The target was fungal orotidine 5'-phosphate decarboxylase.

Target sequence: MESKKTNLCASIDVTTTAEFLSLIDKLGPHICLVKTHIDIISDFSYEGTIEPLLVLAERHGFLIFEDRKFADIGNTVMLQYTSGVYRIAAWSDITNAHGVTGKGVVEGLKRGAEGVEKERGVLMLAELSSKGSLAHGEYTRETIEIAKSDREFVIGFIAQRDMGVEKKGLIGSS

Starting minibinder sequence: MSRIVLDPYVDEETGRDADDIVTAEEFERRLRAAGIDPEEYMPAIHEDDEEPWLFHLDTKEEIPASEISRRRRQ

Predicted structure:
């Protein structure tokens, strides 16, 4: 599916494998990026949830973005990315991380990505909209500096637009 | 494998913001052709709608998809 007219991202935030796969199969021909929160799926199994997701991603030509928001460092964040129940590095093209733990989060994720044959990238959470968020001002500046320290692995940011302006409709948003 | 980049643009037929999945090399080529220095900007995505734009690494100046598309048409 290389000739899609819109390159939308869809947030797929349902809680069962059946709903997850059904919605992605319906939306997949029309989107370029599927954003997941995989840990909300109550009947998750790698074989039942992820393996079919990867078939759909290849069929429809979309990338996968696990919105995991990593905030740990060193060996811990590397294992959070590569191991455990979800094994995010094995299937997710893109993930994201907070800057609160410094560049160690990027270093740890990058080490996890080195074991994967496919390209992986991370988005830094530079500015968030929730009331009371610390992700603004000096925090944002420091997060940008982390991104600048490794522009090969950090591929961009999650940020707020100026003035809170016009938005496209969200698909699959909660 | 080439690094993945989301390249924001406006679909002229619908008037809506969109993005394209390209290699870093193609992205840089497209930006330079539009008069945008790829060394100074990176893509950013809005938290809720995932629409990308360019974000200046030093000044935080934003270039929205509509402006990128307009510059590319010139």
């Amino acid at each position: 599916m290389e000739s899609k007219k819109t390159n939308l991202c869809a947030s797929i935030d349902v809680t069962t494998t059946a709903e997850f796969l059904s919605l992605i199969d319906k939306l997949g021909p029309h989107i370029c990026l599927v954003k997941t929160h995989i840990d909300i799926i109550s009947d998750f199994s790698y074989e039942g949830t992820i393996e079919p997701l990867l078939v759909l991603a290849e069929r429809h030509g979309f990338l996968i973005f696990e919105d995991r928001k990593f905030a740990d460092i060193g060996n811990t964040v590397m294992l959070q990315y590569t191991s455990g129940v979800y094994r995010i590095a094995a299937w997710s093209d893109i993930t994201n991380a907070h800057g609160v733990t410094g560049k160690g989060v990027v270093e740890g994720l990058k080490r996890g990505a080195e074991g994967v044959e496919k390209e992986r990238g991370v988005l830094m959470l530079a500015e968030l909209s929730s009331k009371g968020s610390l992700a603004h001002g000096e925090y944002t500046r420091e997060t940008i500096e982390i991104a600048k320290s490794d522009r090969e692995f950090v591929i961009g940011f999650i940020a707020q637009r100026d003035m809170g302006v016009e938005k496209k409709g969200l698909i699959g948003s909660s | 494998m080439s690094r993945i980049v989301l390249d924001p643009y406006v679909d002229e037929e619908t008037g809506r913001d969109a993005d394209d999945i390209v290699t870093a090399e193609e992205f840089e080529r497209r930006l330079r052709a539009a008069g945008i220095d790829p060394e100074e900007y990176m893509p950013a995505i809005h938290e809720d709608d995932e629409e990308p734009w360019l974000f200046h690494l030093d000044t935080k100046e934003e270039i929205p998809a509509s402006e990128i598309s307009r510059r590319r048409r010139q």

All structures and outcomes here were computed predictions, not measurements.

## Mutant 1: position 51

The first change was E to D at binder position 51, a strand residue with no steady target contact. Predicted binding was essentially unchanged, so the starting design remained the parent sequence. The binder shifted and D51 grazed target N7, suggesting that the shorter acid had little to gain or lose.

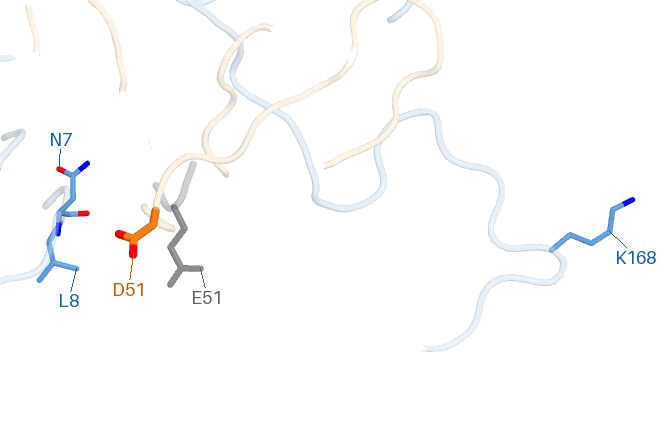
E to D at position 51, with the old side chain in gray, the new one in orange, and target N7, L8 and K168 in blue. Only one of the repeated predictions is pictured each time, with dashes for its possible hydrogen bonds; some don't hold up in repeat predictions, and the text doesn't count them.

## Mutant 2: position 16

R to G at position 16 removed a strand side chain that made no lasting contact with the target. The change was predicted to leave binding about the same and was dropped. G16 made no contact either, so the arginine was probably dispensable.

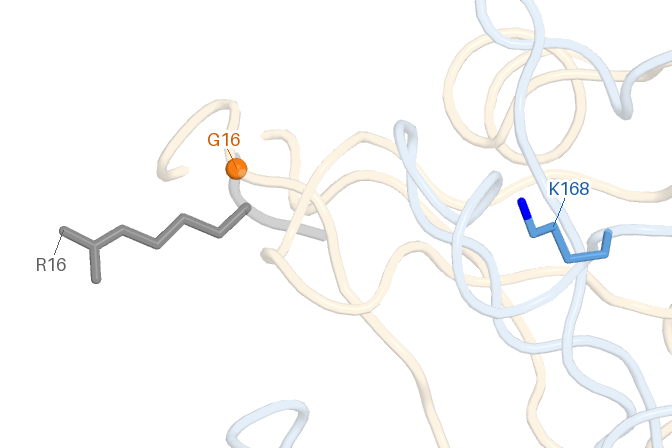
R to G at position 16, with target K168.

## Mutant 3: positions 17 and 44

This mutant combined D to S at position 17 with A to F at position 44. Binder D17 had no steady partner, while A44 grazed target F157. The pair was predicted to impair binding, with some doubt, and was not kept. S17 stayed free and F44 packed against target F157 and A159, but the binder shifted, perhaps to accommodate the ring.

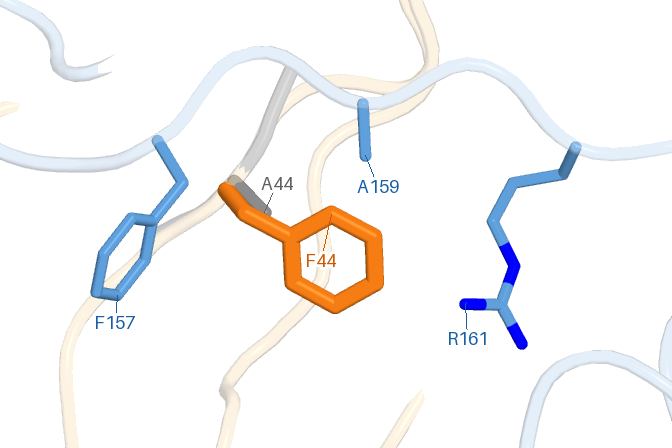
A to F at position 44, with target F157, A159 and R161.

## Mutant 4: positions 42 and 45

M to G at position 42 and I to V at position 45 altered the same binder strand. M42 had rested against target R151, V154, I155 and F157, and I45 had formed backbone hydrogen bonds with target F157 and A159. Together the changes were predicted to impair binding severely, and no reliable bound arrangement emerged. Glycine may have removed packing and loosened the strand, though neither change was tested alone.

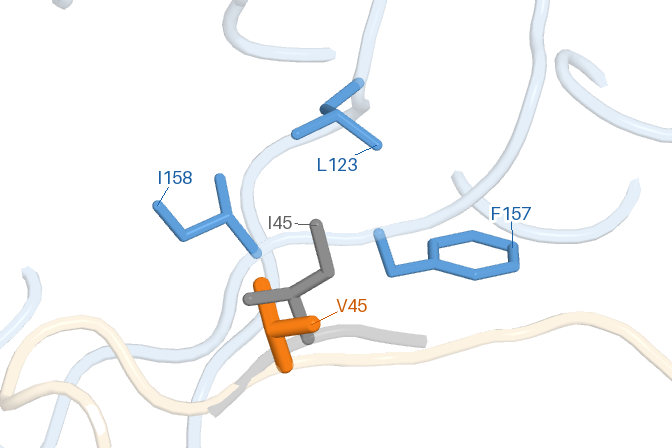
I to V at position 45, with target L123, F157 and I158.

## Mutant 5: positions 44 and 64

A to S at position 44 accompanied P to Q at position 64, replacing strand residues that lightly touched target F157 and R161, respectively. Predicted binding held level, and the parent sequence stayed. In a shifted complex, S44 brushed target L134, F157 and A159, while Q64 had no steady partner. Serine was probably small enough to stand in for alanine.

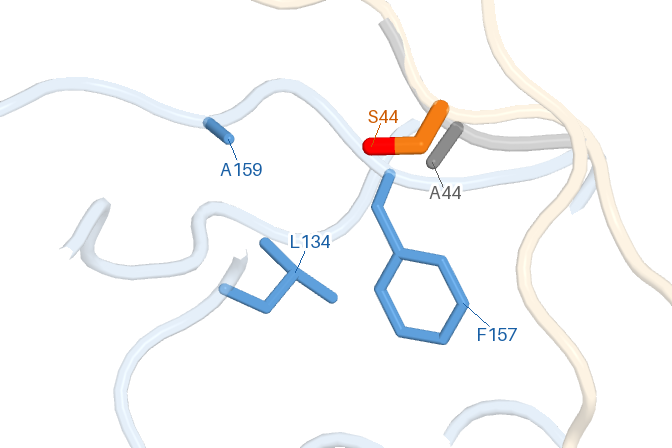
A to S at position 44, with target L134, F157 and A159.

## Mutant 6: positions 49 and 50

The changes were D to P at position 49, a loop site without steady contacts, and E to D at position 50. Binder E50 had packed against target C9 and K35, with a salt bridge to K35 and a hydrogen bond to S11. The predicted effect on binding was neutral, and neither was retained. The binder moved and D50 formed a salt bridge with target R161, possibly offsetting the lost contacts.

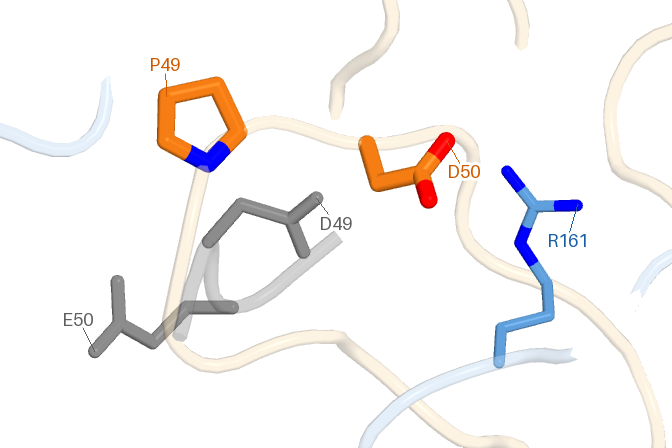
E to D at position 50 and D to P at position 49, with target R161 and the old binder overlaid on the new pose.

## Mutant 7: positions 49 and 57

D to V at position 49 was paired with L to Y at position 57. Of these loop residues, only L57 had engaged the target, at I144, K148, R151 and F157. This mutant was predicted to impair binding greatly and could not be placed with confidence. Tyrosine may have been too bulky for the leucine's site, but valine could also have contributed.

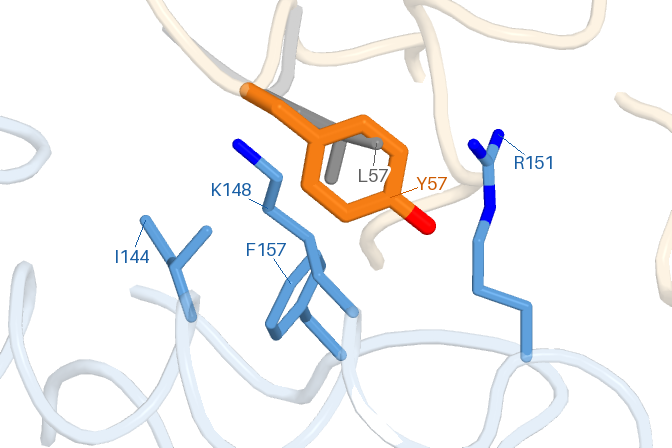
L to Y at position 57, with target I144, K148, R151 and F157.

## Mutant 8: positions 19 and 48

Next came D to I at position 19 and D to W at position 48. Strand residue D19 had grazed target N7 and C32, and loop residue D48 had grazed target S129. The pair was predicted to improve binding and became part of the parent sequence. I19 packed against target C32, and W48 hydrogen-bonded to target S129. A nonpolar side chain plausibly suited the cysteine better than an acid did, although the credit could not be divided.

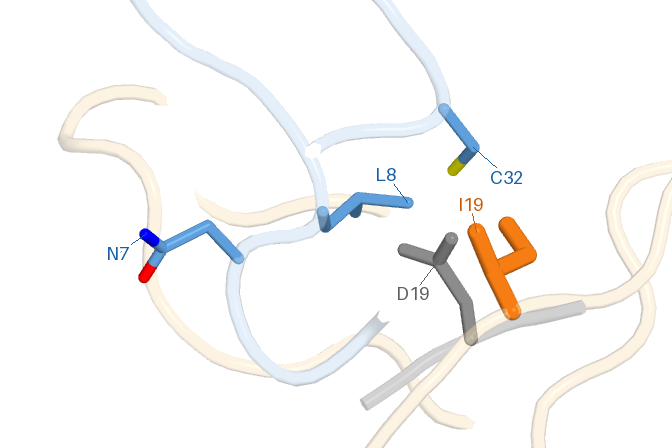
D to I at position 19, with target N7, L8 and C32.

## Mutant 9: positions 49 and 50

D to L at position 49 and E to A at position 50 replaced two acids, neither in steady contact with the target in the new parent sequence. The combination was predicted to impair binding sharply. No dependable complex was obtained, and the earlier contacts did not explain the loss.

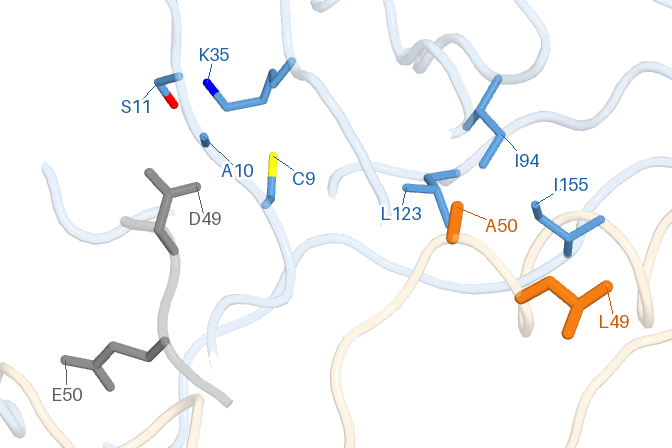
E to A at position 50 and D to L at position 49, overlaid on the parent pose, with target residues including C9, S11 and K35.

## Mutant 10: positions 46 and 49

Here H to S at position 46 joined D to L at position 49. Strand residue H46 had packed against and hydrogen-bonded to target Q160, whereas D49 had no steady partner. These changes were predicted to improve binding, and both were carried forward.

S46 only brushed target I158 and A159, but L49 settled against target C9, K35 and F65. Binder I19 also reached target C9, while W48 lost its hydrogen bond. Covering this largely nonpolar patch probably helped. Since mutant 9 also carried L49, its loss likely involved A50 or the pairing of L49 with H46.

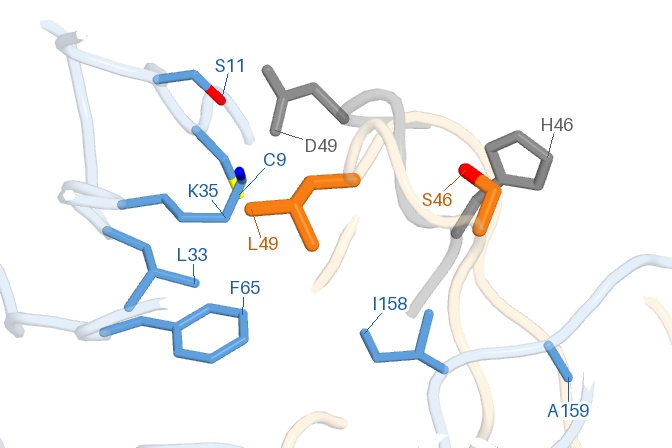
D to L at position 49 and H to S at position 46, with target residues including C9, K35, F65, I158 and A159.

## Mutant 11: positions 3 and 62

This mutant carried R to K at position 3 and E to Q at position 62. Binder R3 had hydrogen-bonded to the backbone of target R151 and E152 and leaned on E152 and I155. Binder E62 had a salt bridge to target R161 and a hydrogen bond to the D162 backbone, close to that residue's like charge.

Predicted binding hardly moved, and the parent sequence stood. K3 kept most of the arginine's contacts, and Q62 bonded to the backbone of target Q160 and D162. Removing the charge at position 62 may have cancelled an attraction and a repulsion together.

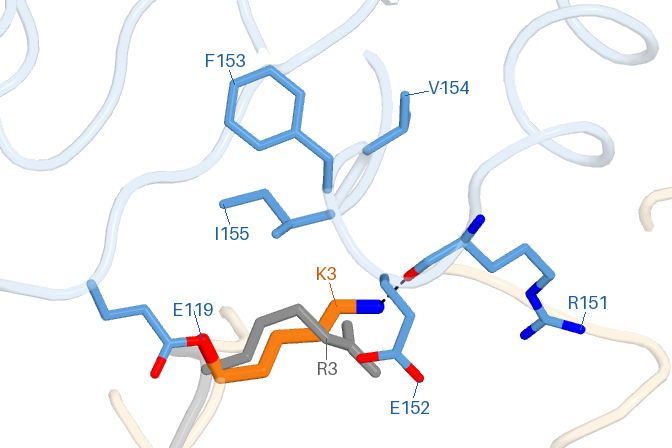
R to K at position 3, with target residues including R151, E152 and I155.

## Mutant 12: position 44

A to Y at position 44 replaced an alanine that by now packed against target F157. This single change was predicted to impair binding severely, leaving no trustworthy placement. With serine tolerated and the phenylalanine mutant probably worse, the likely reason was limited room beside the paired strands.

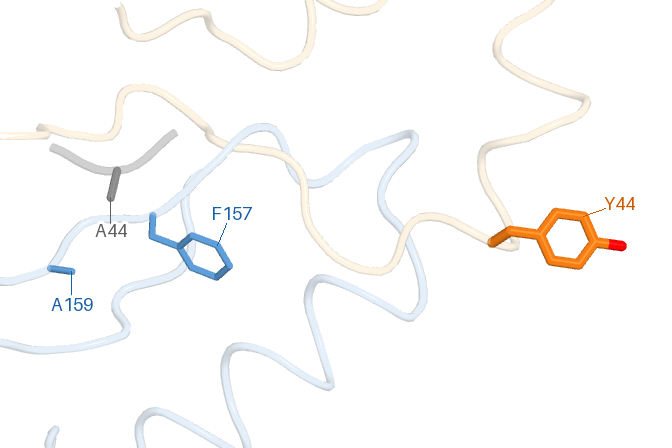
A to Y at position 44, overlaid on the parent pose, with target F157 and A159.

## Mutant 13: position 39

E to D at position 39 shortened a loop residue whose backbone hydrogen-bonded to target R151. It was predicted to improve binding and entered the parent sequence. D39 kept that bond, while binder W53 gained contact with target M163 and binder K60 with target R141. The local contacts did not explain the gain, though aspartate may have favored a better loop shape.

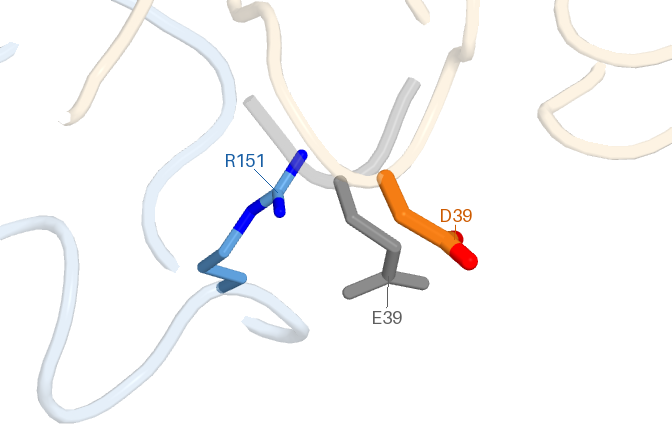
E to D at position 39, with target R151.

## Mutant 14: positions 5 and 46

V to R at position 5 came with S to T at position 46. Strand residue V5 had no steady contact, and S46 lightly touched target I158 and A159. The pair was predicted to impair binding heavily. Without a credible complex, the loss could not be assigned to either change from this mutant alone.

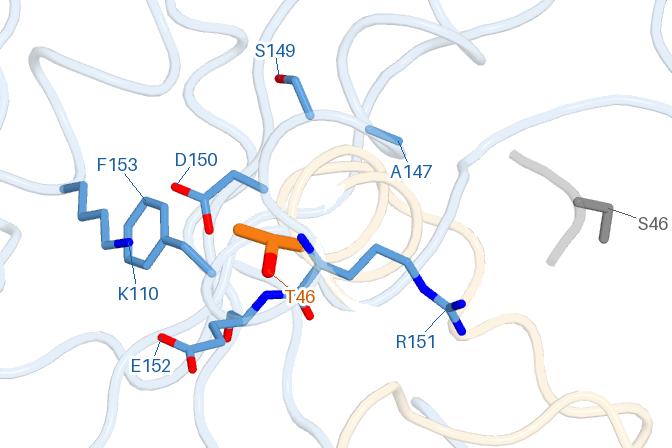
S to T at position 46, overlaid on the parent pose, with target residues including A147, R151 and E152.

## Mutant 15: positions 5 and 60

V to R at position 5 was combined with K to M at position 60. V5 had been free of the target, and K60 had lain against target R141. Binding was predicted to stay much the same, so neither was adopted. The binder shifted, with R5 grazing target R151, E152 and I155 and M60 meeting target L128 and I144. Contacts gained and lost seemed to balance.

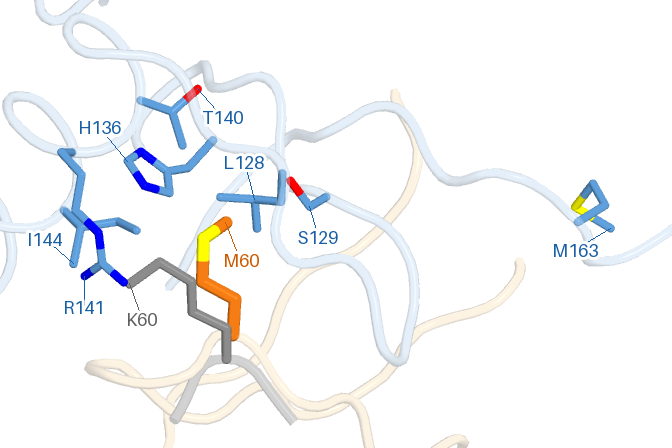
K to M at position 60, with target residues including L128, R141 and I144.

## Mutant 16: positions 46 and 60

S to T at position 46, beside target I158 and A159, was tried with K to M at position 60, which had touched target R141. The mutant was predicted to impair binding greatly and gave no reliable complex. Suspicion fell on T46, shared with mutant 14 and absent from mutant 15.

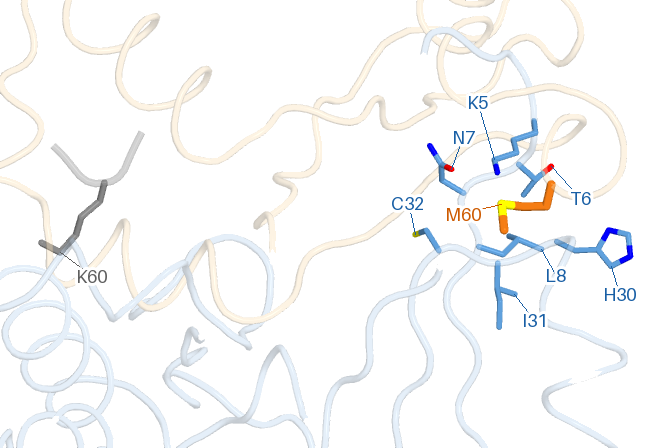
K to M at position 60, overlaid on the parent pose, with target residues including K5, N7 and C32.

## Mutant 17: position 46

S to T at position 46 was made alone, where serine had skimmed target I158 and A159. It was predicted to impair binding by a wide margin, and serine stayed. T46 made the same light contacts, but binder E51 lost its salt bridge to target R161 and binder W53 lost target M163. Size alone was an unlikely cause, since histidine had been accommodated. Branching next to the backbone may have been the difficulty, though the local contacts did not show it.

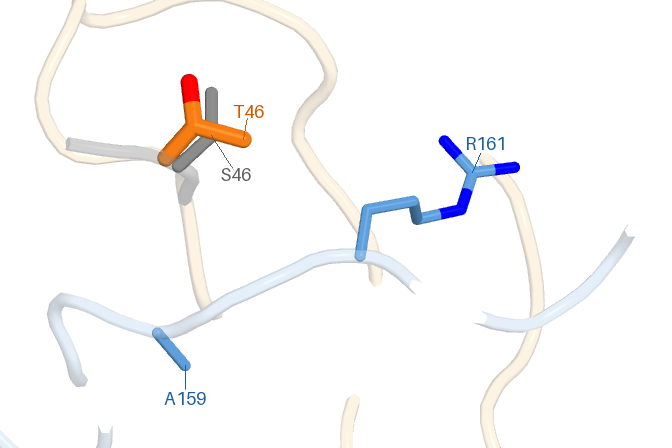
S to T at position 46, with target A159 and R161.

## What the predictions favored

The best design was mutant 13, predicted to bind far better than the start. It carried D to I at position 19, E to D at 39, H to S at 46, D to W at 48 and D to L at 49.

Final sequence: MSRIVLDPYVDEETGRDAIDIVTAEEFERRLRAAGIDPDEYMPAISEWLEEPWLFHLDTKEEIPASEISRRRRQ

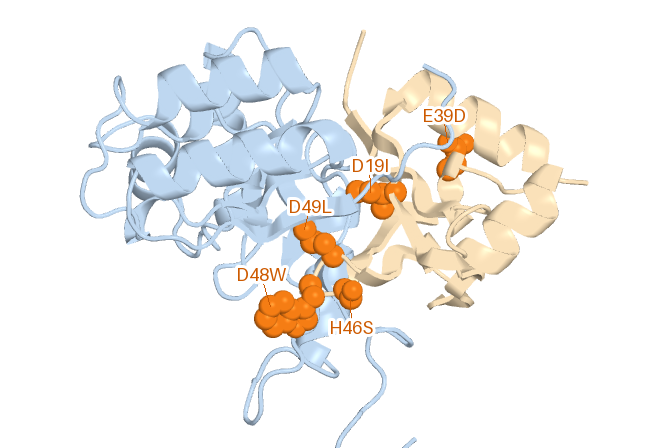
The final complex, with the target in pale blue, the binder in pale orange and side chains that differ from the start as orange spheres.

The predictions favored a binder strand paired, through the backbone of P43 and I45, with target F157 and A159. Along it, they favored a substantial nonpolar side chain at position 42, a small one at 44 and serine at 46. Nonpolar I19, I21 and L49 covered the target patch around C9, C32, L63 and F65, while binder W53, F55 and L57 added packing elsewhere. Binder acids at 51, 58 and 62 met target R161 and K148, and aspartate was preferred to glutamate at 39.

The clearest things to avoid were threonine at 46 and tyrosine, probably also phenylalanine, at 44. Glycine at 42, alanine at 50 and tyrosine at 57 were suspect too, although each appeared only alongside another change.